Building a binder for a greasy, lysine-edged helix on an Aeromonas HEPN family nuclease

The chemical problem at this site is a mixed surface. A helix offers a strip of oily side chains, which wants to be covered by something equally oily, but lysines flank that strip, and nearby loops and a strand expose polar backbone. A binder has to bury the grease without leaving the charges and backbone groups badly served. Our target is a HEPN family nuclease from Aeromonas, possibly one domain of it, and our binder is a minibinder of 80 residues. Every structure and every binding outcome here is computed by a prediction model, not measured, so whether any of these designs really binds is unknown.

Target sequence: MPTPNNKIIAKLYVSVLIPWEKHIKYLEPKGIFDIRSKEFLKFKRAASLAIRSVDNSTDAHETILAHLTSQLPPQNIVIVLKGDSSIARCIFRHLRNSIAHGNIEAIKIKNNNYVKFIDINPRNENHNFIMILRTRNLEHFISALMTTIKESPLAFIDVT
Starting binder sequence: MDRKKLEELFYELVNLLRKSKKARKSSSSGSSSSEAEKYSEEALKVANKIYNFVNSSDGHYFISKLSFSRIFVALEDKLQ

Modelled complex:
């Protein structure tokens, strides 16, 4: 399975993985995150991004597999297992897990480039997360996702 | 932290890991470990630079060396 180019991988590490490891994972799980931030809702509409949260692991797995086996063309979509934190934090965590495990695939369909992210629980092999997104939308998605956090992940670096 | 410099370091890391894997494939008989090892050694040096750069900033949590190395191992395993 092809991985994305070096520039995309570097961006994912710098913009998602490092901020999560240095700052975001330590933030309060609910009160700091709001998936309905103005800029995220604007991006969601502009990119026609579908977001589907699922409340338990078995249902999330079945929902993701049904989507993966469907004959529907790839679209901008997130399917995420929602834990006891806000949906925005859950998306960030599962996206970080996908990157850290190298579960990132470059997909090209009918001249359109997509990136696919998958997070699978290693203990029970249940799919917890999938994101399929047009490559051209990836950087804007990350910027928009960052606006769901009331505190900038990098603001602490500037304070010191 | 300088995000542009950090992106350049990660770009080079990925580049070196791909070169190492490519060198290993080209020597399919398993005899040419020297070129692949050179790229792997350079990749390790770049990974250490990234580790030090990320952890040189005050006021934020440190990333453990173990967590960092696991990330790079996972990346290397998945590259083609």

On the target, the oily strip includes Ile9, Ala10, Tyr13, Val14, Leu17 and Ile18, with Lys7, Lys11 and Lys22 around it. Gly102 and Ile104 lie to one side, and Ile157 and Asp158 to another. The starting binder uses three helices. Its Phe10, on helix 1, packs against the target's Ala10, Tyr13, Val14 and Ile18. Its Glu7 pairs with Lys11, and its helix 3 adds Ile71, Leu75 and Leu79. This is our first incumbent, and each round changes the best design so far.

Round 1 pairs p.Arg3Gln, on helix 1, with p.Leu75Ile, on helix 3. With both on the binder, predicted binding is far down versus the incumbent, which stays. Gln3 still packs on the target's Val14, as Arg3 does. Ile75 keeps Tyr13 but loses Ile9, and Ile71 nearby loses its own packing on Tyr13. A plausible reading is that the reshaped side chain at 75 fills the helix 3 contact less well, though the pair can't be separated.

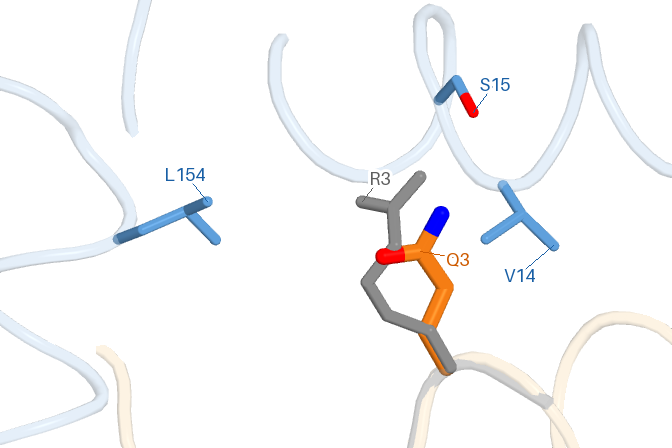
Close-up of p.Arg3Gln, with the old side chain in gray, the new one in orange and the target's Val14, Ser15 and Leu154 in blue. Here and below, any dashes link polar atoms that lie close in one sampled model; the text follows the consensus of the predictions, so the two can differ.

Round 2 changes two helix 1 residues, p.Leu6Trp and p.Phe10Leu. Checked in silico, the pair looks like a severe binder downgrade, and the incumbent stays. Leu6 had packed on the target's Val14, and Phe10 on Ala10, Tyr13, Val14 and Ile18. Neither replacement settles into a position the model trusts, so there are no new contacts to read. Perhaps the large indole at 6 is hard to fit, but that is only an inference.

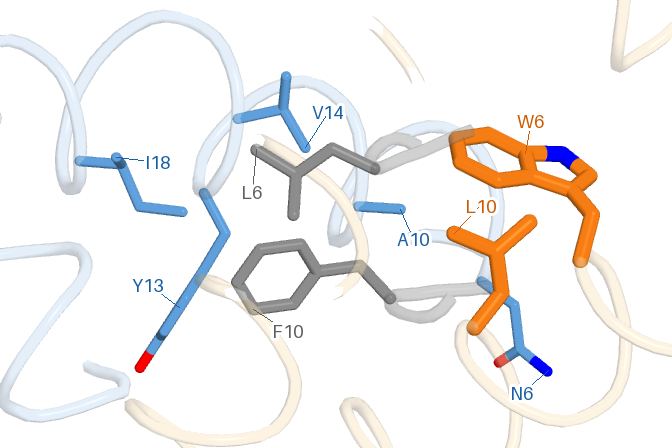
Close-up of p.Leu6Trp and p.Phe10Leu beside the target's Asn6, Ala10, Tyr13, Val14 and Ile18.

Round 3 combines p.Phe10Gln on helix 1 with p.Lys78Asn on helix 3. The interaction made by this variant is predicted to lose a great deal of strength against the incumbent, which we keep. Gln10 retains only a marginal touch on the target's Ile18. Asn78 leaves Gly102 and lands on Lys7, because the whole binder is modelled in a different pose. Putting a polar amide where an aromatic ring covered grease probably contributes, but the two mutations arrive together.

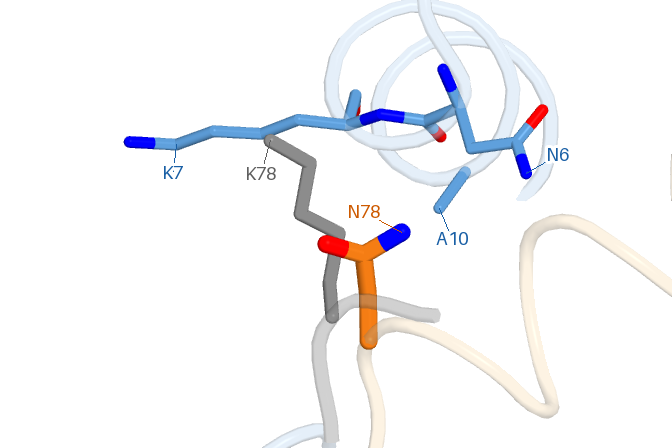
Close-up of p.Lys78Asn, the old binder laid onto the new pose, with the target's Asn6, Lys7 and Ala10.

Round 4 is a single mutation, p.Leu79His, near the end of helix 3. Owing to it, the complex is predicted to weaken severely, and the incumbent stands. Leu79 had packed on the target's Thr3, while His79 has no dependable modelled position. The likely reason is that a more polar ring replaces a purely oily side chain. Here the mutation is alone, so the predicted loss belongs to it.

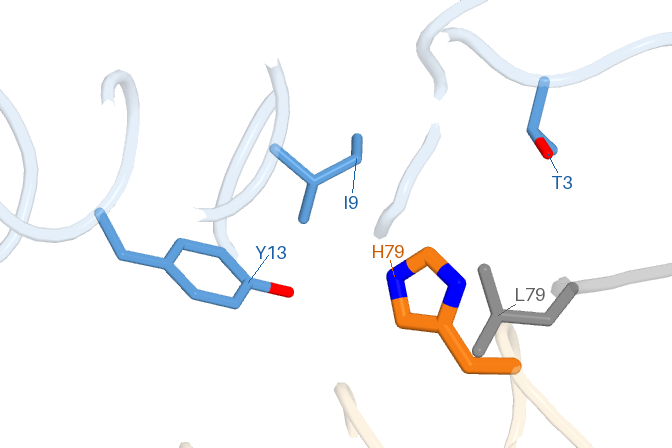
Close-up of p.Leu79His with the target's Thr3, Ile9 and Tyr13.

Round 5 is also single: p.Val14His, on the binder's helix 1. This variant is likely to bind the target far less avidly than the incumbent, so nothing is carried forward. Val14 had packed on the target's Asn6 and Ile9. The model can't place His14 with any certainty. Histidine is both bulkier and more polar than valine, which would suit a snug contact poorly.

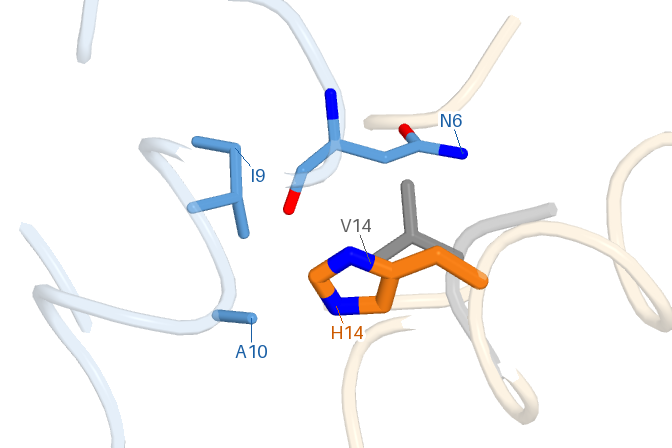
Close-up of p.Val14His with the target's Asn6, Ile9 and Ala10.

Round 6 joins p.Phe10Leu to p.Ser57Gly, the second in a loop. If we introduce both, what we should see, by prediction, is much looser binding, and the incumbent remains. Leu10 holds on to the target's Ala10, Tyr13 and Val14 but no longer reaches Ile18. Ser57 had only grazed Lys22, and Gly57 makes no steady contact. The pose shifts too. Leucine's smaller side chain plausibly explains the lost reach, but not necessarily the whole drop.

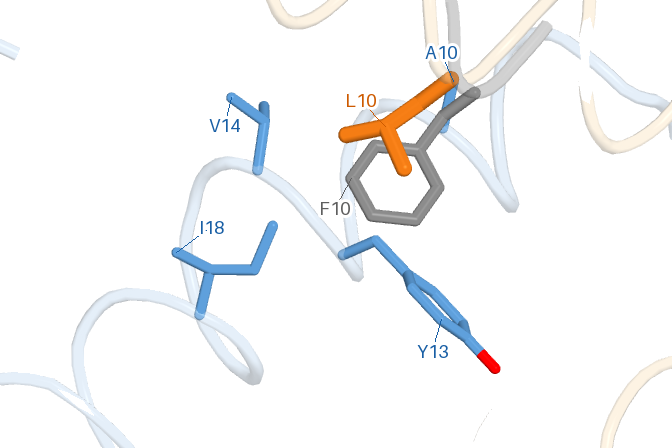
Close-up of p.Phe10Leu with the target's Ala10, Tyr13, Val14 and Ile18.

Round 7 brings p.Glu7Phe on helix 1 and p.His60Ser in a loop. With these on the binder, predicted binding is up versus the incumbent, and the double mutant takes its place. Glu7 gives up its salt bridge with the target's Lys11, and Phe7 packs across Lys7, Ala10 and Lys11. His60 had packed on His23 and Phe156, whereas Ser60 hydrogen-bonds to Lys22. Elsewhere, the binder's Arg3 now meets Asp158. One inference is that an aromatic ring can cover the oily stretches of the lysine side chains as well as Ala10. We can't say how the gain divides between the two.

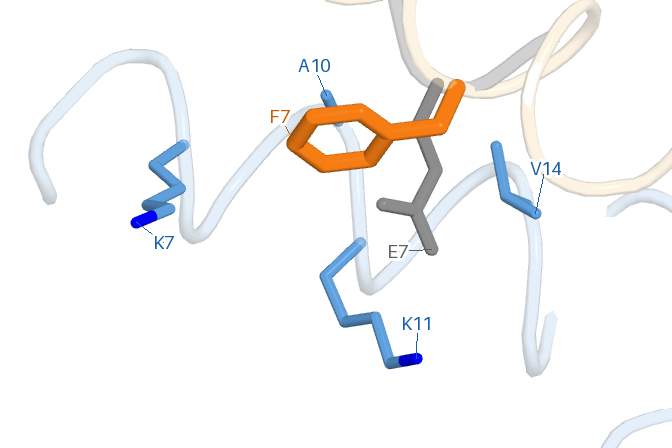
Close-up of p.Glu7Phe with the target's Lys7, Ala10, Lys11 and Val14.

Round 8 has three mutations: p.Ser28Gly and p.Tyr61His in loops, and p.Ser67Arg on helix 3. Checked in silico, the trio looks like a major binder downgrade, and the incumbent is unchanged. Tyr61 had made backbone hydrogen bonds with the target's Lys22 and packed on Lys22 and Tyr26. His61 loses all of that in a different pose. Positions 28 and 67 have no steady target contact before or after, so the contacts don't tell us which mutation moves the binder.

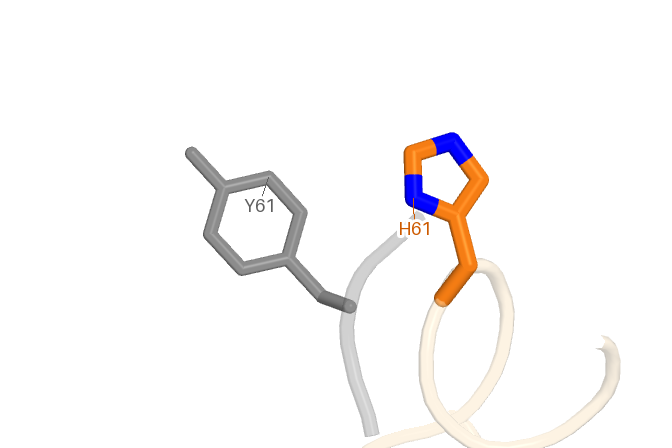
Close-up of p.Tyr61His, the old binder laid onto the new pose, with no target residue close enough to be drawn.

Round 9 takes p.Phe10Trp and p.Asn15Tyr on helix 1 together with p.Gln80Ser at the chain's end. The interaction made by this triple variant is predicted to lose much of its strength against the incumbent, which we keep. Phe10 had its four-residue contact, Asn15 merely brushed the target's Asn6, and Gln80 hydrogen-bonded to the backbone of Met1. None of the three replacements has a reliable modelled position. Two larger rings on one helix face may simply be too much to accommodate.

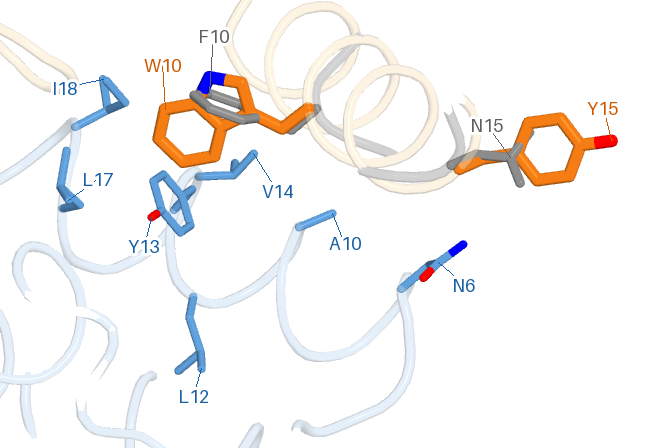
Close-up of p.Phe10Trp and p.Asn15Tyr, the variant laid onto the earlier design's pose, with target residues including Asn6, Ala10, Tyr13, Val14 and Ile18.

Round 10 is p.Phe10Met on its own. Owing to it, the complex is predicted to weaken, by a clear but smaller margin than in the round before, and the incumbent stays. Met10 still packs on the target's Ala10, Tyr13 and Val14, but contact with Ile18 goes. Ser60 also loses its hydrogen bond to Lys22. Methionine is oily but has no aromatic ring, so the likely lesson is that grease alone doesn't fully replace phenylalanine here.

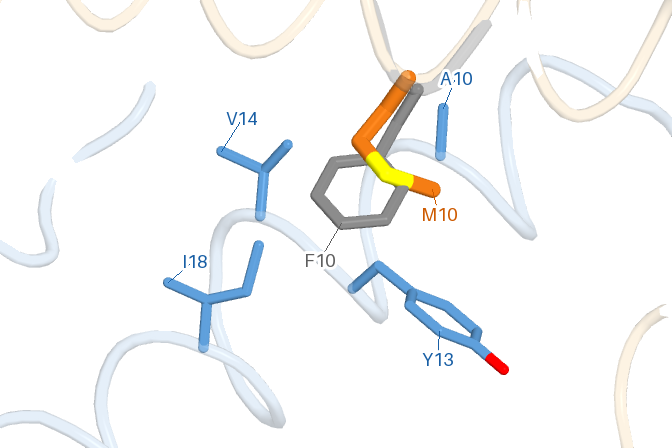
Close-up of p.Phe10Met with the target's Ala10, Tyr13, Val14 and Ile18.

Round 11 groups p.Arg3Leu and p.Arg18Lys on helix 1 with p.Tyr61Lys in the loop. This variant is likely to bind the target far less avidly than the incumbent, which holds its place. Arg3 loses its salt bridge with Asp158. Arg18 had hydrogen-bonded to Thr3, Asn6 and the backbone of Pro4, and Lys18 only skims Asn6. Lys61 drops the contacts with Lys22 and Tyr26, and the pose changes. A lysine facing the target's Lys22 would bring like charges together, which may be part of the trouble.

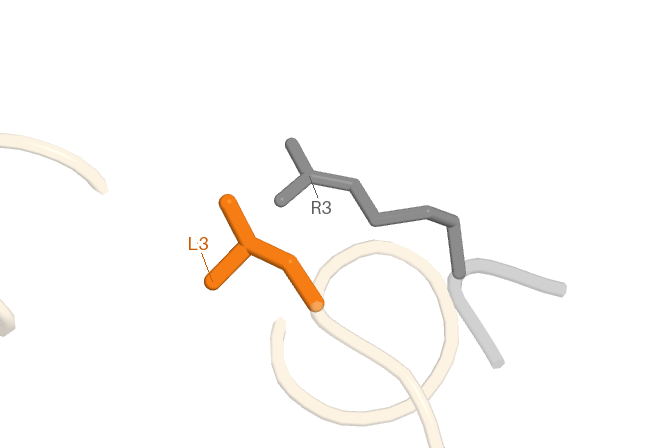
Close-up of p.Arg3Leu, the old binder laid onto the new pose, with no target residue close enough to be drawn.

Round 12 groups p.Arg3Tyr on helix 1 with p.Tyr61His and p.Phe62Lys in the loop. If we introduce all three, what we should see, by prediction, is tighter binding, and this becomes the incumbent. Tyr3 trades the salt bridge with Asp158 for packing on the target's Val14 and Ile157. His61 keeps the backbone hydrogen bonds with Lys22 and the packing on Tyr26. Position 62 stays at the margin of Lys22 either way. The aromatic ring at 3 probably suits its oily neighbors, though the credit remains shared.

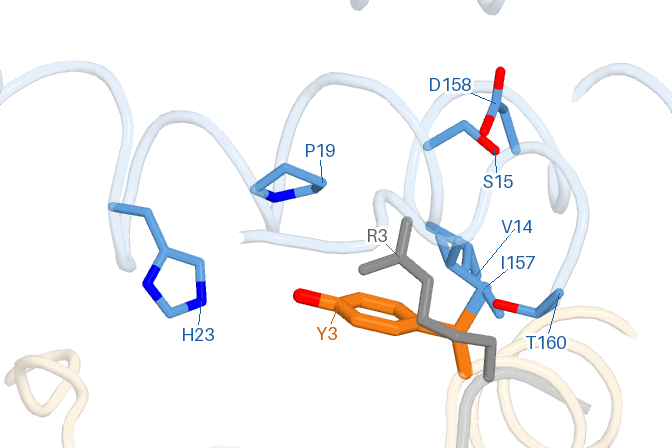
Close-up of p.Arg3Tyr with target residues including Val14, Ile157 and Asp158.

Round 13 combines p.Lys4Arg on helix 1, p.Ser60Asn in the loop and p.Leu75Tyr on helix 3. With these on the binder, predicted binding is far down versus the incumbent, so we set them aside. Tyr75 actually gains contacts, packing on the target's Ile9, Tyr13, Ile99 and Gly102 and hydrogen-bonding to the backbone of Ile99. Meanwhile Asn60 loses the hydrogen bond to Lys22, and Lys78 loses those to the backbone of Gly102 and Ile104. The bulkier residue at 75 may disturb its neighbor, but the contacts don't settle it.

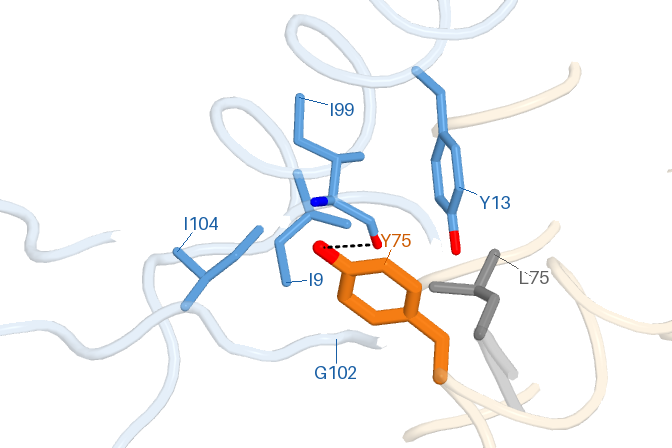
Close-up of p.Leu75Tyr with the target's Ile9, Tyr13, Ile99, Gly102 and Ile104.

Round 14 pairs p.Leu6Gln with p.Asn15Thr, both on helix 1. Checked in silico, the pair looks like a wash, and the incumbent stays. Gln6 keeps its packing on the target's Val14 but gives up Ile18. Thr15 preserves the hydrogen bond to Asn6, as its polar side chain allows. Small gains and losses elsewhere show no clear balance.

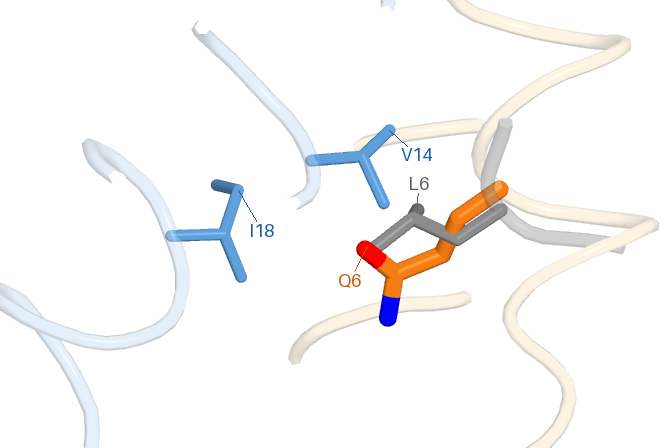
Close-up of p.Leu6Gln with the target's Val14 and Ile18.

Round 15 is p.Lys78Tyr alone, on helix 3. The interaction made by this variant is predicted to gain strength over the incumbent, and it becomes the new one. Lys78 had packed on the target's Thr3 and Gly102 and hydrogen-bonded to the backbone of Gly102 and Ile104. Tyr78 keeps the bond to Ile104's backbone and widens the packing to Met1, Thr3, Ile9, Gly102 and Ile104. Tyrosine can do both jobs, being aromatic with a polar hydroxyl, and that is the likely advantage.

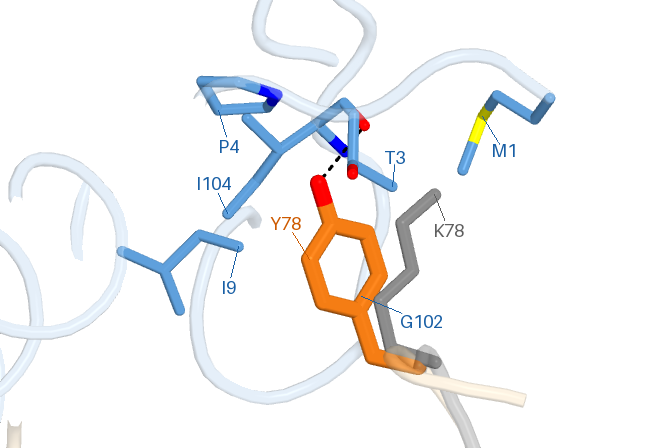
Close-up of p.Lys78Tyr with the target's Met1, Thr3, Pro4, Ile9, Gly102 and Ile104.

Round 16 is p.Phe10Tyr alone. Owing to it, the complex is predicted to stay about as strong as before, and the incumbent is retained. Tyr10 packs on the same four target residues, Ala10, Tyr13, Val14 and Ile18. The aromatic ring is preserved, and the added hydroxyl brings no new contact.

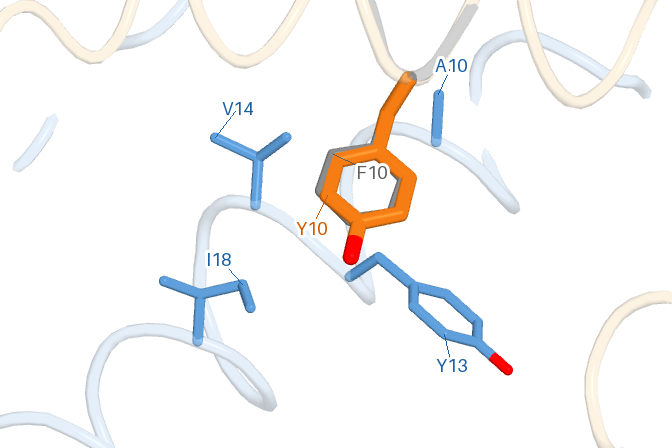
Close-up of p.Phe10Tyr with the target's Ala10, Tyr13, Val14 and Ile18.

The best design overall is therefore the one from round 15. It carries p.Arg3Tyr, p.Glu7Phe, p.His60Ser, p.Tyr61His, p.Phe62Lys and p.Lys78Tyr, and it is predicted to bind far better than the start.

Final binder sequence: MDYKKLFELFYELVNLLRKSKKARKSSSSGSSSSEAEKYSEEALKVANKIYNFVNSSDGSHKISKLSFSRIFVALEDYLQ

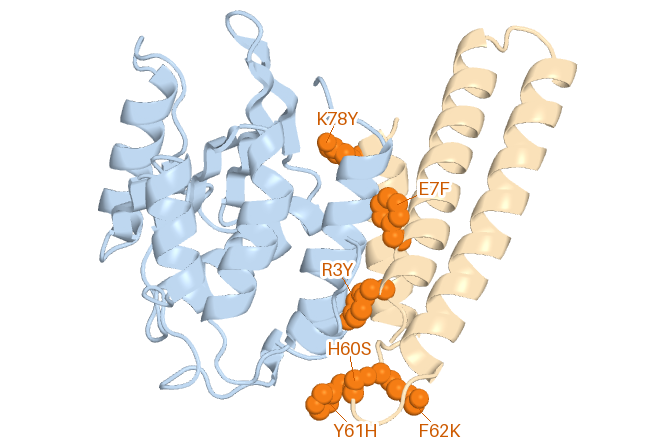
The whole final complex, target in pale blue and binder in pale orange, with the side chains that differ from the start as orange spheres.

So what does this target want from a binder? On helix 1, the predictions favor an aromatic ring at position 10, against the target's Ala10, Tyr13, Val14 and Ile18. Phenylalanine and tyrosine do equally well there, and methionine alone is worse. Leucine, glutamine and tryptophan also do badly, but always in company. Phenylalanine at 7 and tyrosine at 3 belong to improved combinations, which suggests that oily contact can be worth more than a salt bridge here, without proving it for either residue.

On helix 3, tyrosine at 78 has the cleanest case, joining broad packing to a hydrogen bond with the backbone of Ile104. Leucine at 75 is best left alone, since both replacements fall in poor combinations. Histidine is to be avoided at 14 and 79, where the predictions favor the original valine and leucine. Position 6 is more forgiving: glutamine passes there alongside threonine at 15, which keeps the hydrogen bond to Asn6.

Around Lys22, the predictions favor serine at 60 and a loop that keeps its backbone hydrogen bonds at 61. Histidine at 61 appears in one improved trio and one poor one, so its neighbors and the overall pose matter. Lysine at 61 appears only in a poor trio, and another positive charge beside Lys22 looks like a risk to avoid.